# Side-chain substitutions in a minibinder against a bacterial cysteine-rich CWC protein

The starting design was an 85-residue helical minibinder, modelled against strands and loops of a bacterial cysteine-rich CWC protein, or possibly one domain of it.

Target sequence: MTTDQKTDNQRVPRDFSARSEEEQQLFLTDTWCDHCQQLGLGMREPEEYELFGMVFIEGRCCQCGEPVLTELTEDDFDDE

Starting binder: SAADMRLVHAAVRLLRRNHRRMKRLFRQGRVREVRRIHRRIAKRILRRASRGQRRRVRHILRQVMRNHPARVVRDVAADIAAENQ

A model of the two together, with the target as the first chain:
Amino acid sequence: MTTDQKTDNQRVPRDFSARSEEEQQLFLTDTWCDHCQQLGLGMREPEEYELFGMVFIEGRCCQCGEPVLTELTEDDFDDE
Amino acid sequence: SAADMRLVHAAVRLLRRNHRRMKRLFRQGRVREVRRIHRRIAKRILRRASRGQRRRVRHILRQVMRNHPARVVRDVAADIAAENQ
């Protein structure tokens, strides 16, 4: 990709609250905090956004307050 | 369990060791190669897991690997912003 100022290193806000309550609860609770090195501590103040064509949900760790992020992706390493 | 977490921490260390490299690849538009590094790390760690550990370790690593690309992307965005000042 050539330097294109409008494709983007800027966050494009999305509407986390439009997700079902069940989905919201999953993203708020099934979290990995890299600072605490623990799963499941939860996040508060979730914000959903798009950056570089990838979608993230970011909040603050309920235990330590550091950023907690999850990429919304269908696939990773299950494809053995 | 503590045994499960030792494996997860090993994966985190490998991710951290590769962070600068993944930033460079991502910045070059080579997202598929960044994801391949994640997959290789996860598979390497899962091969060390016993049969009794694999399901839980896989679940935790899935969440870790969803977290780490976001960190790479945020760092790349911050680097670009700093360069454009």

All structures and effects on binding described here were computed, not measured in a laboratory.

Binder helices 1 and 3 surrounded target W32, while helices 2 and 3 enclosed F77 in the target's acidic tail. The far end of helix 3 lay across target L51, F52, M54, F56 and L69. Each design was made from, and compared with, the best so far, called the reference. Substitutions were carried forward only when a design became the new reference.

## 1. N to R at position 67

The predicted affinity of the variant with N to R at position 67 came out far behind the reference. In helix 3, N67 had rested against target W32 and hydrogen-bonded to the backbone of target L69. The variant could not be placed confidently, perhaps because arginine was too long for this site.

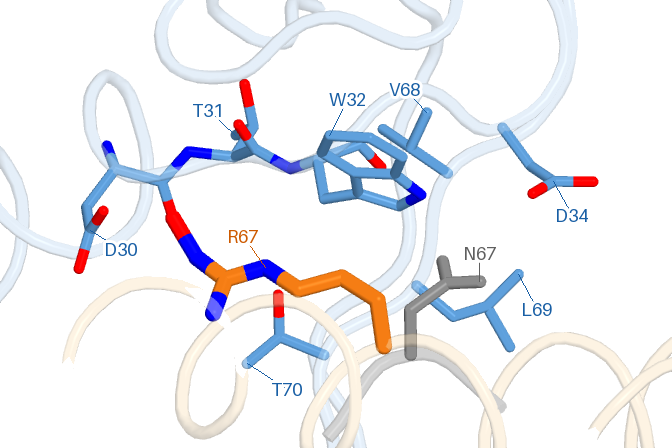
N to R at position 67, with the old side chain gray, the new one orange, and target residues including W32, D34 and L69 blue. In every panel, a dashed line is a polar contact in that particular model; the text goes by what most predictions agree on, which may be fewer bonds.

## 2. V to W at position 12

When V to W at position 12 was introduced, predicted affinity fell sharply. The helix 1 valine had only grazed target W32, D34 and Q37. Tryptophan pressed against D34, which lost its salt bridge to binder R16, suggesting crowding. New salt bridges to the target's tail did not compensate.

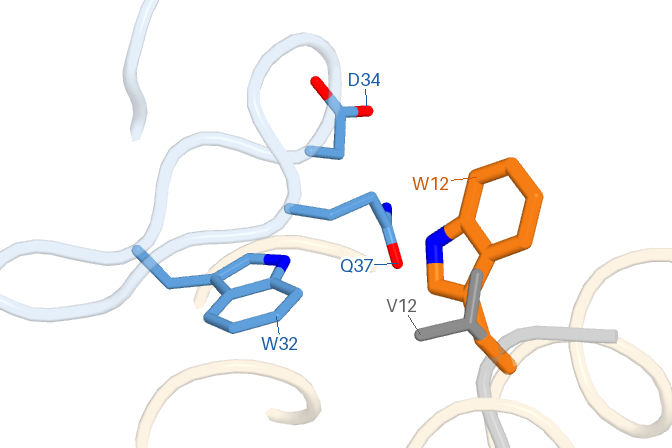
V to W at position 12, with target W32, D34 and Q37.

## 3. A to L at position 77

The variant with A to L at position 77 was predicted to bind worse. This helix 3 position exchanged contact with target F52 for L51. Far away, binder R62 left target F77 and binder R35 gained a hydrogen bond to target T73, so the larger side chain may have nudged the whole binder.

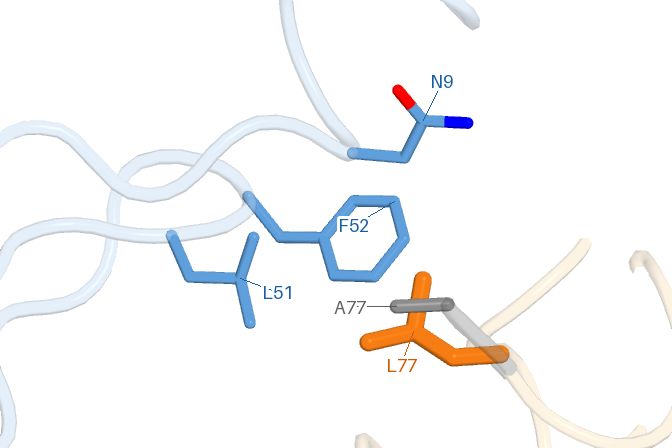
A to L at position 77, with target N9, L51 and F52.

## 4. R to Y at position 62

Changing R to Y at position 62 yielded a much looser predicted binder. R62, in helix 3, had lain against target F77, and the tyrosine variant had no reliable placement. A flexible, positive side chain probably suited the acidic tail better than a neutral ring.

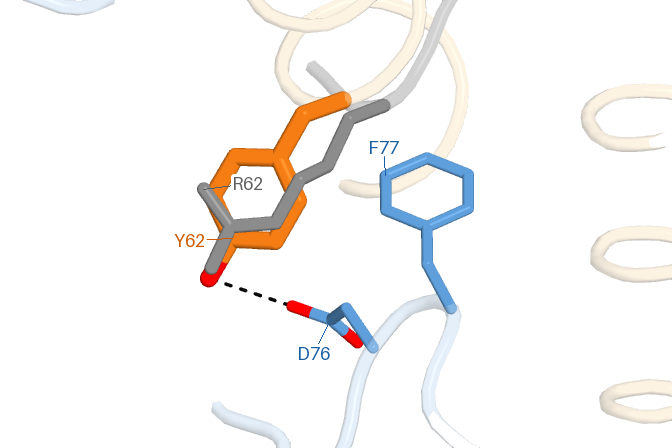
R to Y at position 62, with target D76 and F77.

## 5. A to F at position 42

The next substitution was A to F at position 42, and the result was a tighter predicted binder, which became the reference. Alanine in helix 2 had touched target F77; phenylalanine reached both F77 and D78, plausibly covering the tail more fully. Binder R39 gained a salt bridge to target D75, and binder R66 replaced R62 against F77.

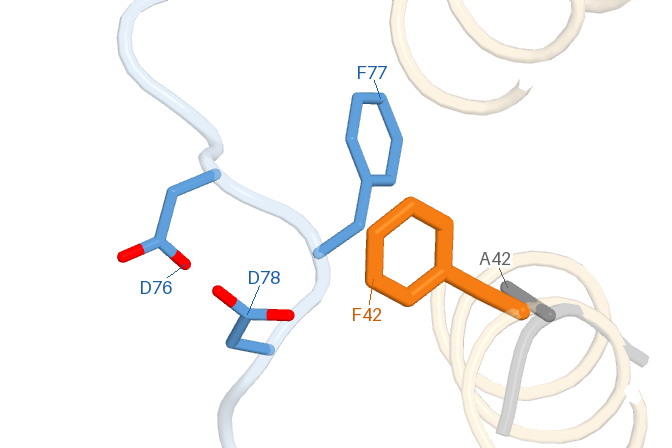
A to F at position 42, with target D76, F77 and D78.

## 6. H to L at position 19 and N to H at position 67

With H to L at position 19 and N to H at position 67, computed affinity came out behind the reference. Position 19, in helix 1, made no lasting target contact either way. H67 kept asparagine's contacts and added target D34, so the contacts did not explain the decline.

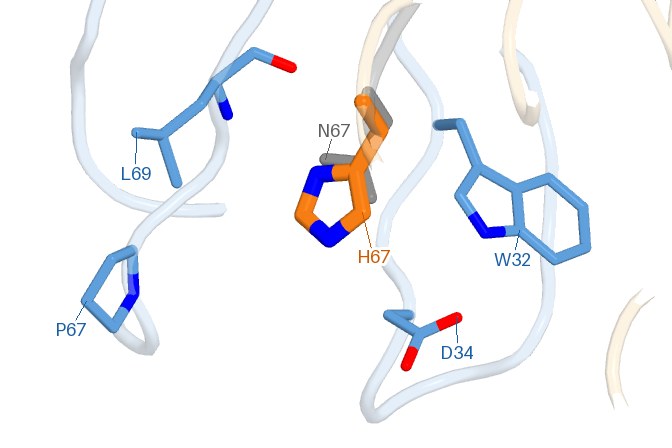
N to H at position 67, with target W32, D34, P67 and L69.

## 7. R to A at position 62

When R to A at position 62 was introduced, predicted affinity dropped steeply. In the reference, R62 hydrogen-bonded to the backbone of target D76 and formed a salt bridge with target D78. Alanine did neither, the binder shifted, and its F42 and R66 lost tail contacts. Arginine apparently helped hold the tail in place.

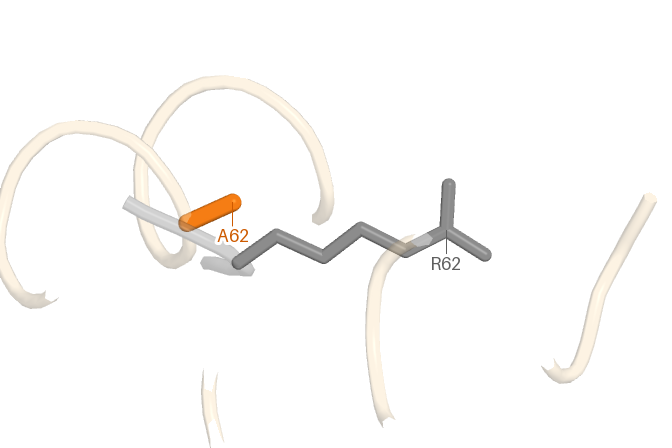
R to A at position 62, with the old binder laid onto the new pose and no target residue near enough to draw.

## 8. V to I at position 12 and N to H at position 67

The variant with V to I at position 12 and N to H at position 67 was predicted to bind worse. Position 12 traded target Q37 for W32, and H67 again added target D34. This pair alone could not show which substitution was responsible.

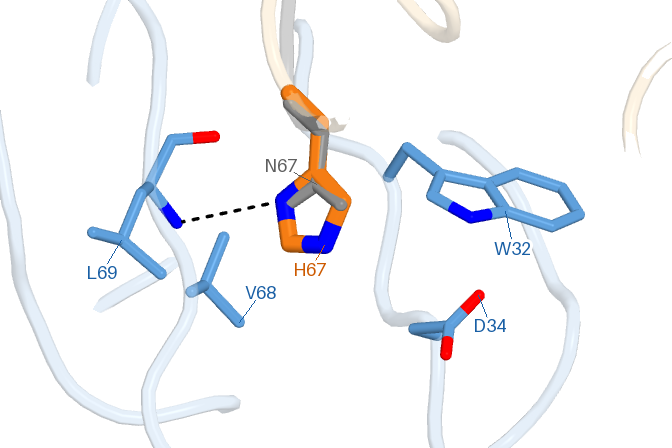
N to H at position 67, with target W32, D34, V68 and L69.

## 9. N to H at position 67

Applied alone, N to H at position 67 yielded a looser predicted binder, enough to account for both earlier pairs. Histidine retained target W32 and the hydrogen bond to the target L69 backbone, while also touching D34. Its ring may have made those contacts with poorer geometry than the compact amide.

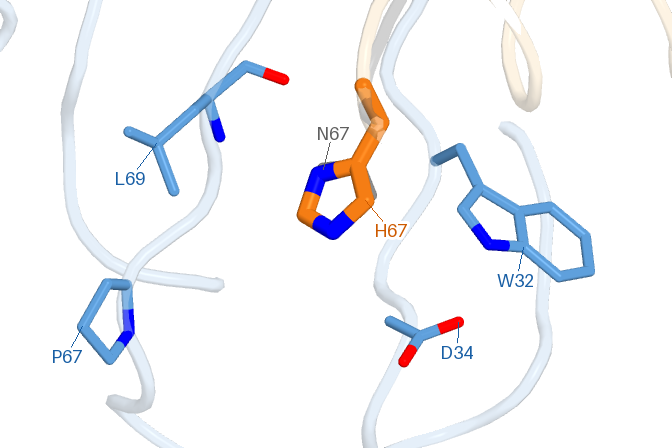
N to H at position 67, with target W32, D34, P67 and L69.

## 10. N to R at position 67

N to R at position 67 was evaluated again, now alongside binder F42, and gave a far looser predicted binder. Once more, no dependable complex emerged. Both replacements tried here were larger than asparagine, suggesting limited room between target W32 and L69.

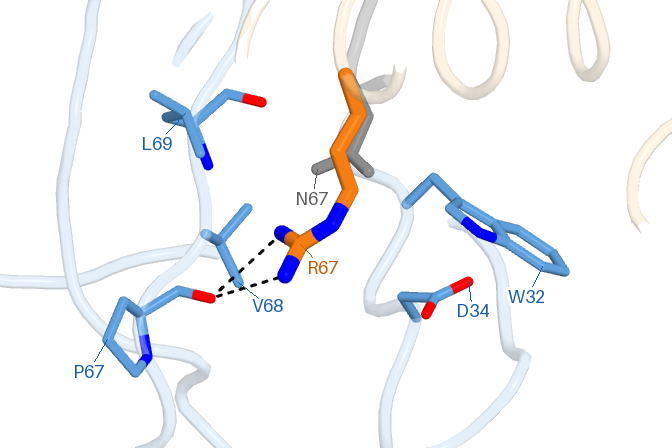
N to R at position 67, with target residues including W32, D34 and L69.

## 11. L to V at position 46

With L to V at position 46, modelled affinity came out far behind. The helix 2 leucine had only brushed target D78, and valine made no consistent contact. Yet the binder moved, and its A77 and I80 left target F52. Shorter and less favorable in helices, valine may have disturbed the binder's own packing.

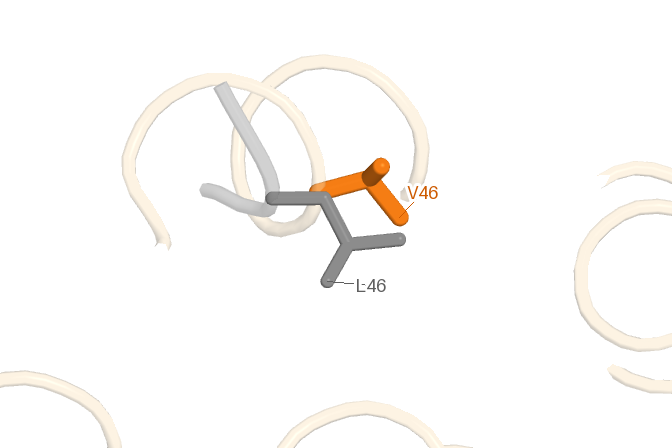
L to V at position 46, with the old binder laid onto the new pose and no target residue near enough to draw.

## 12. P to F at position 69 and R to V at position 74

When P to F at position 69 and R to V at position 74 entered helix 3, predicted affinity rose greatly, and this design became the reference. Proline had skimmed target M54, F56 and E71, whereas phenylalanine packed against them. Valine gave up arginine's salt bridge to target E58 and most contact with target L69, but removed a positive charge near target R11. Better hydrophobic burial, a more regular helix or reduced repulsion could each have contributed.

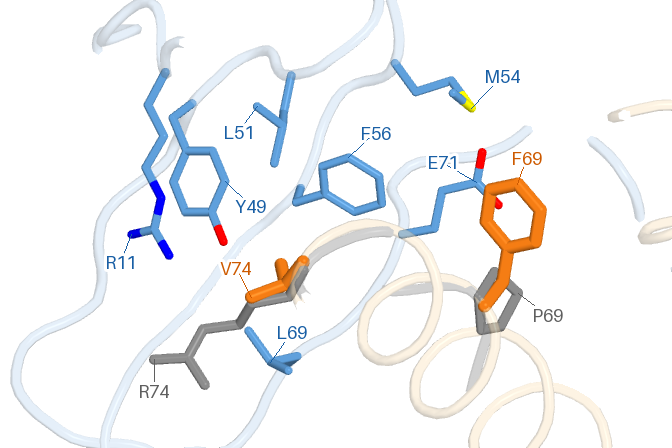
P to F at position 69 and R to V at position 74, with target residues including R11, M54, F56 and E71.

## 13. H to R at position 9 and V to I at position 12

The variant with H to R at position 9 and V to I at position 12 was predicted to bind about as well as the reference. Position 9 stayed at the fringe of target Q37. I12 settled against target W32, possibly offsetting the loss of binder V8's contact there and binder R16's salt bridge to target D34.

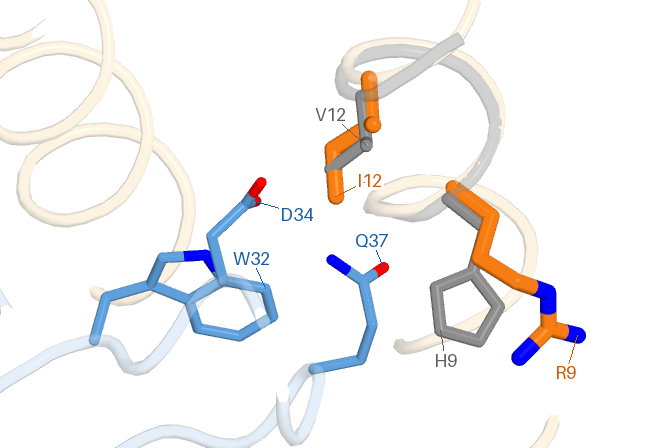
H to R at position 9 and V to I at position 12, with target W32, D34 and Q37.

## 14. F to M at position 26 and V to R at position 64

Together, F to M at position 26 and V to R at position 64 yielded a looser predicted binder. In helix 1, F26 had covered target F52 and M54; methionine scarcely reached M54. In helix 3, R64 kept contact with target W32 and paired with target D34, but binder R16 lost that salt bridge. Either reduced hydrophobic cover or crowding near W32 could have been responsible.

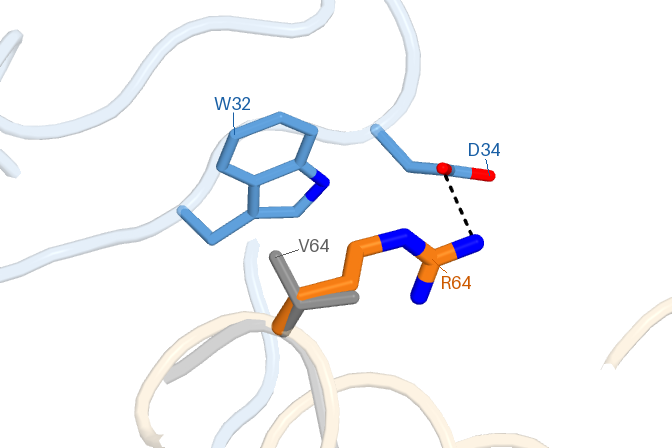
V to R at position 64, with target W32 and D34.

## 15. L to E at position 14 and V to R at position 74

The next design combined L to E at position 14 with V to R at position 74, and was modelled as about as tight as the reference. Position 14 stayed off the interface. Restored R74 lay against target L69, and binder R71 gained a salt bridge to target D34. Arginine's return at no evident cost suggested that F69 had supplied most of the gain in design 12, although F69 was never introduced alone.

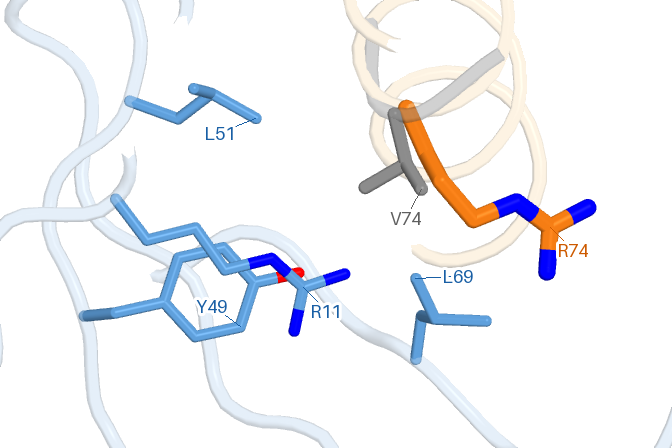
V to R at position 74, with target R11, Y49, L51 and L69.

## 16. V to I at position 12 and H to R at position 19

With V to I at position 12 and H to R at position 19, predicted affinity came out roughly even. I12 again met target W32, while position 19 still had no stable partner. Binder H68 gained a hydrogen bond to target D34, perhaps balanced by lost packing against target D78 and L69.

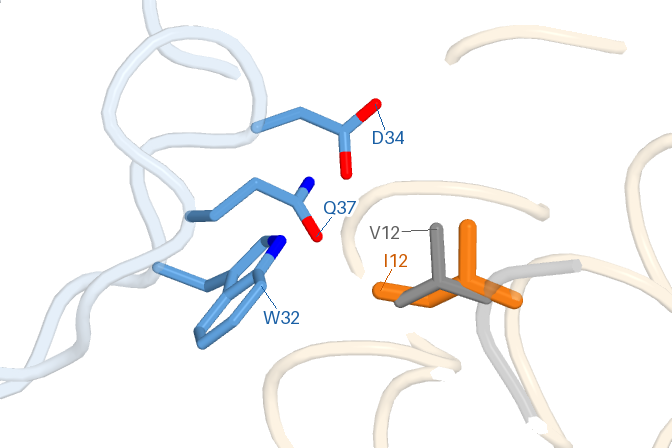
V to I at position 12, with target W32, D34 and Q37.

## 17. I to N at position 80

When I to N at position 80 was introduced, predicted affinity held. Both side chains, near the end of helix 3, rested against target N9. This polar partner apparently did not require a hydrophobic neighbor.

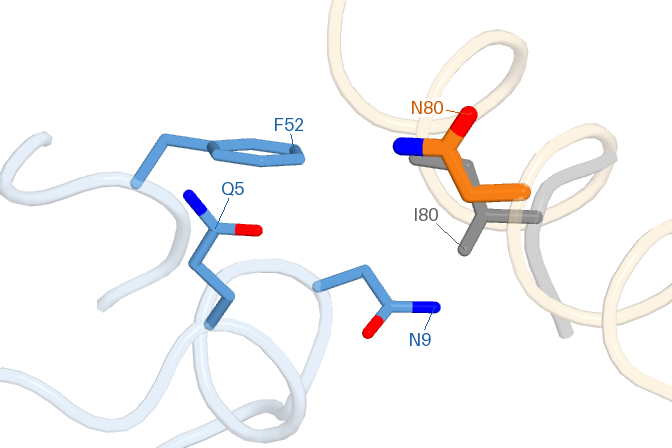
I to N at position 80, with target Q5, N9 and F52.

## 18. K to F at position 43

The variant with K to F at position 43 was predicted to bind about equally well. Lysine in helix 2 had hardly reached target E80, whereas phenylalanine contacted both F77 and E80. Binder R58 and R62 lost contacts with the same tail, which may have cancelled the gain.

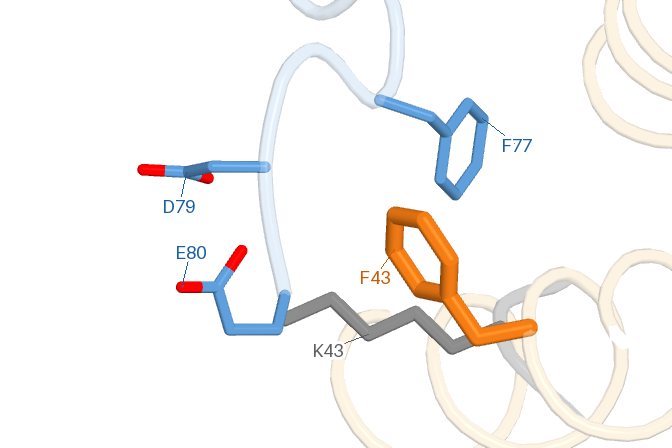
K to F at position 43, with target F77, D79 and E80.

## What the target wanted from a binder

The best overall was design 12, carrying A to F at position 42, P to F at position 69 and R to V at position 74. Its interface was modelled with confidence, and its predicted binding was far better than that of the starting design.

Final binder: SAADMRLVHAAVRLLRRNHRRMKRLFRQGRVREVRRIHRRIFKRILRRASRGQRRRVRHILRQVMRNHFARVVVDVAADIAAENQ

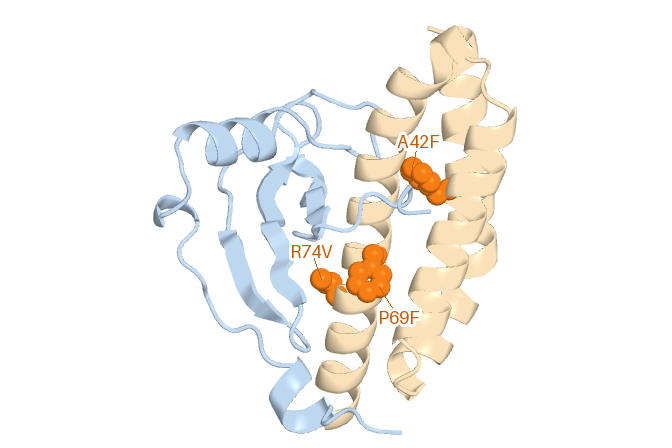
The final complex, with the target pale blue, the binder pale orange and side chains that differ from the start as orange spheres.

The predictions favored phenylalanine at binder position 42, against target F77, and probably at position 69, against target M54 and F56. They favored keeping binder R62 for the acidic tail and the compact binder N67 beside target W32 and the L69 backbone. Binder L46 and the small A77 were also best retained, as were the hydrophobic F26 and V64, though these two were only changed together.

The predictions disfavored larger side chains at binder positions 67 and 77, tryptophan at 12, valine at 46 and loss of arginine at 62. The substitutions tried at binder positions 9, 14, 43 and 80 were tolerated without benefit, and position 74 appeared to accept valine or arginine. Added contacts alone did not ensure tighter predicted binding, particularly when existing ones were lost in exchange.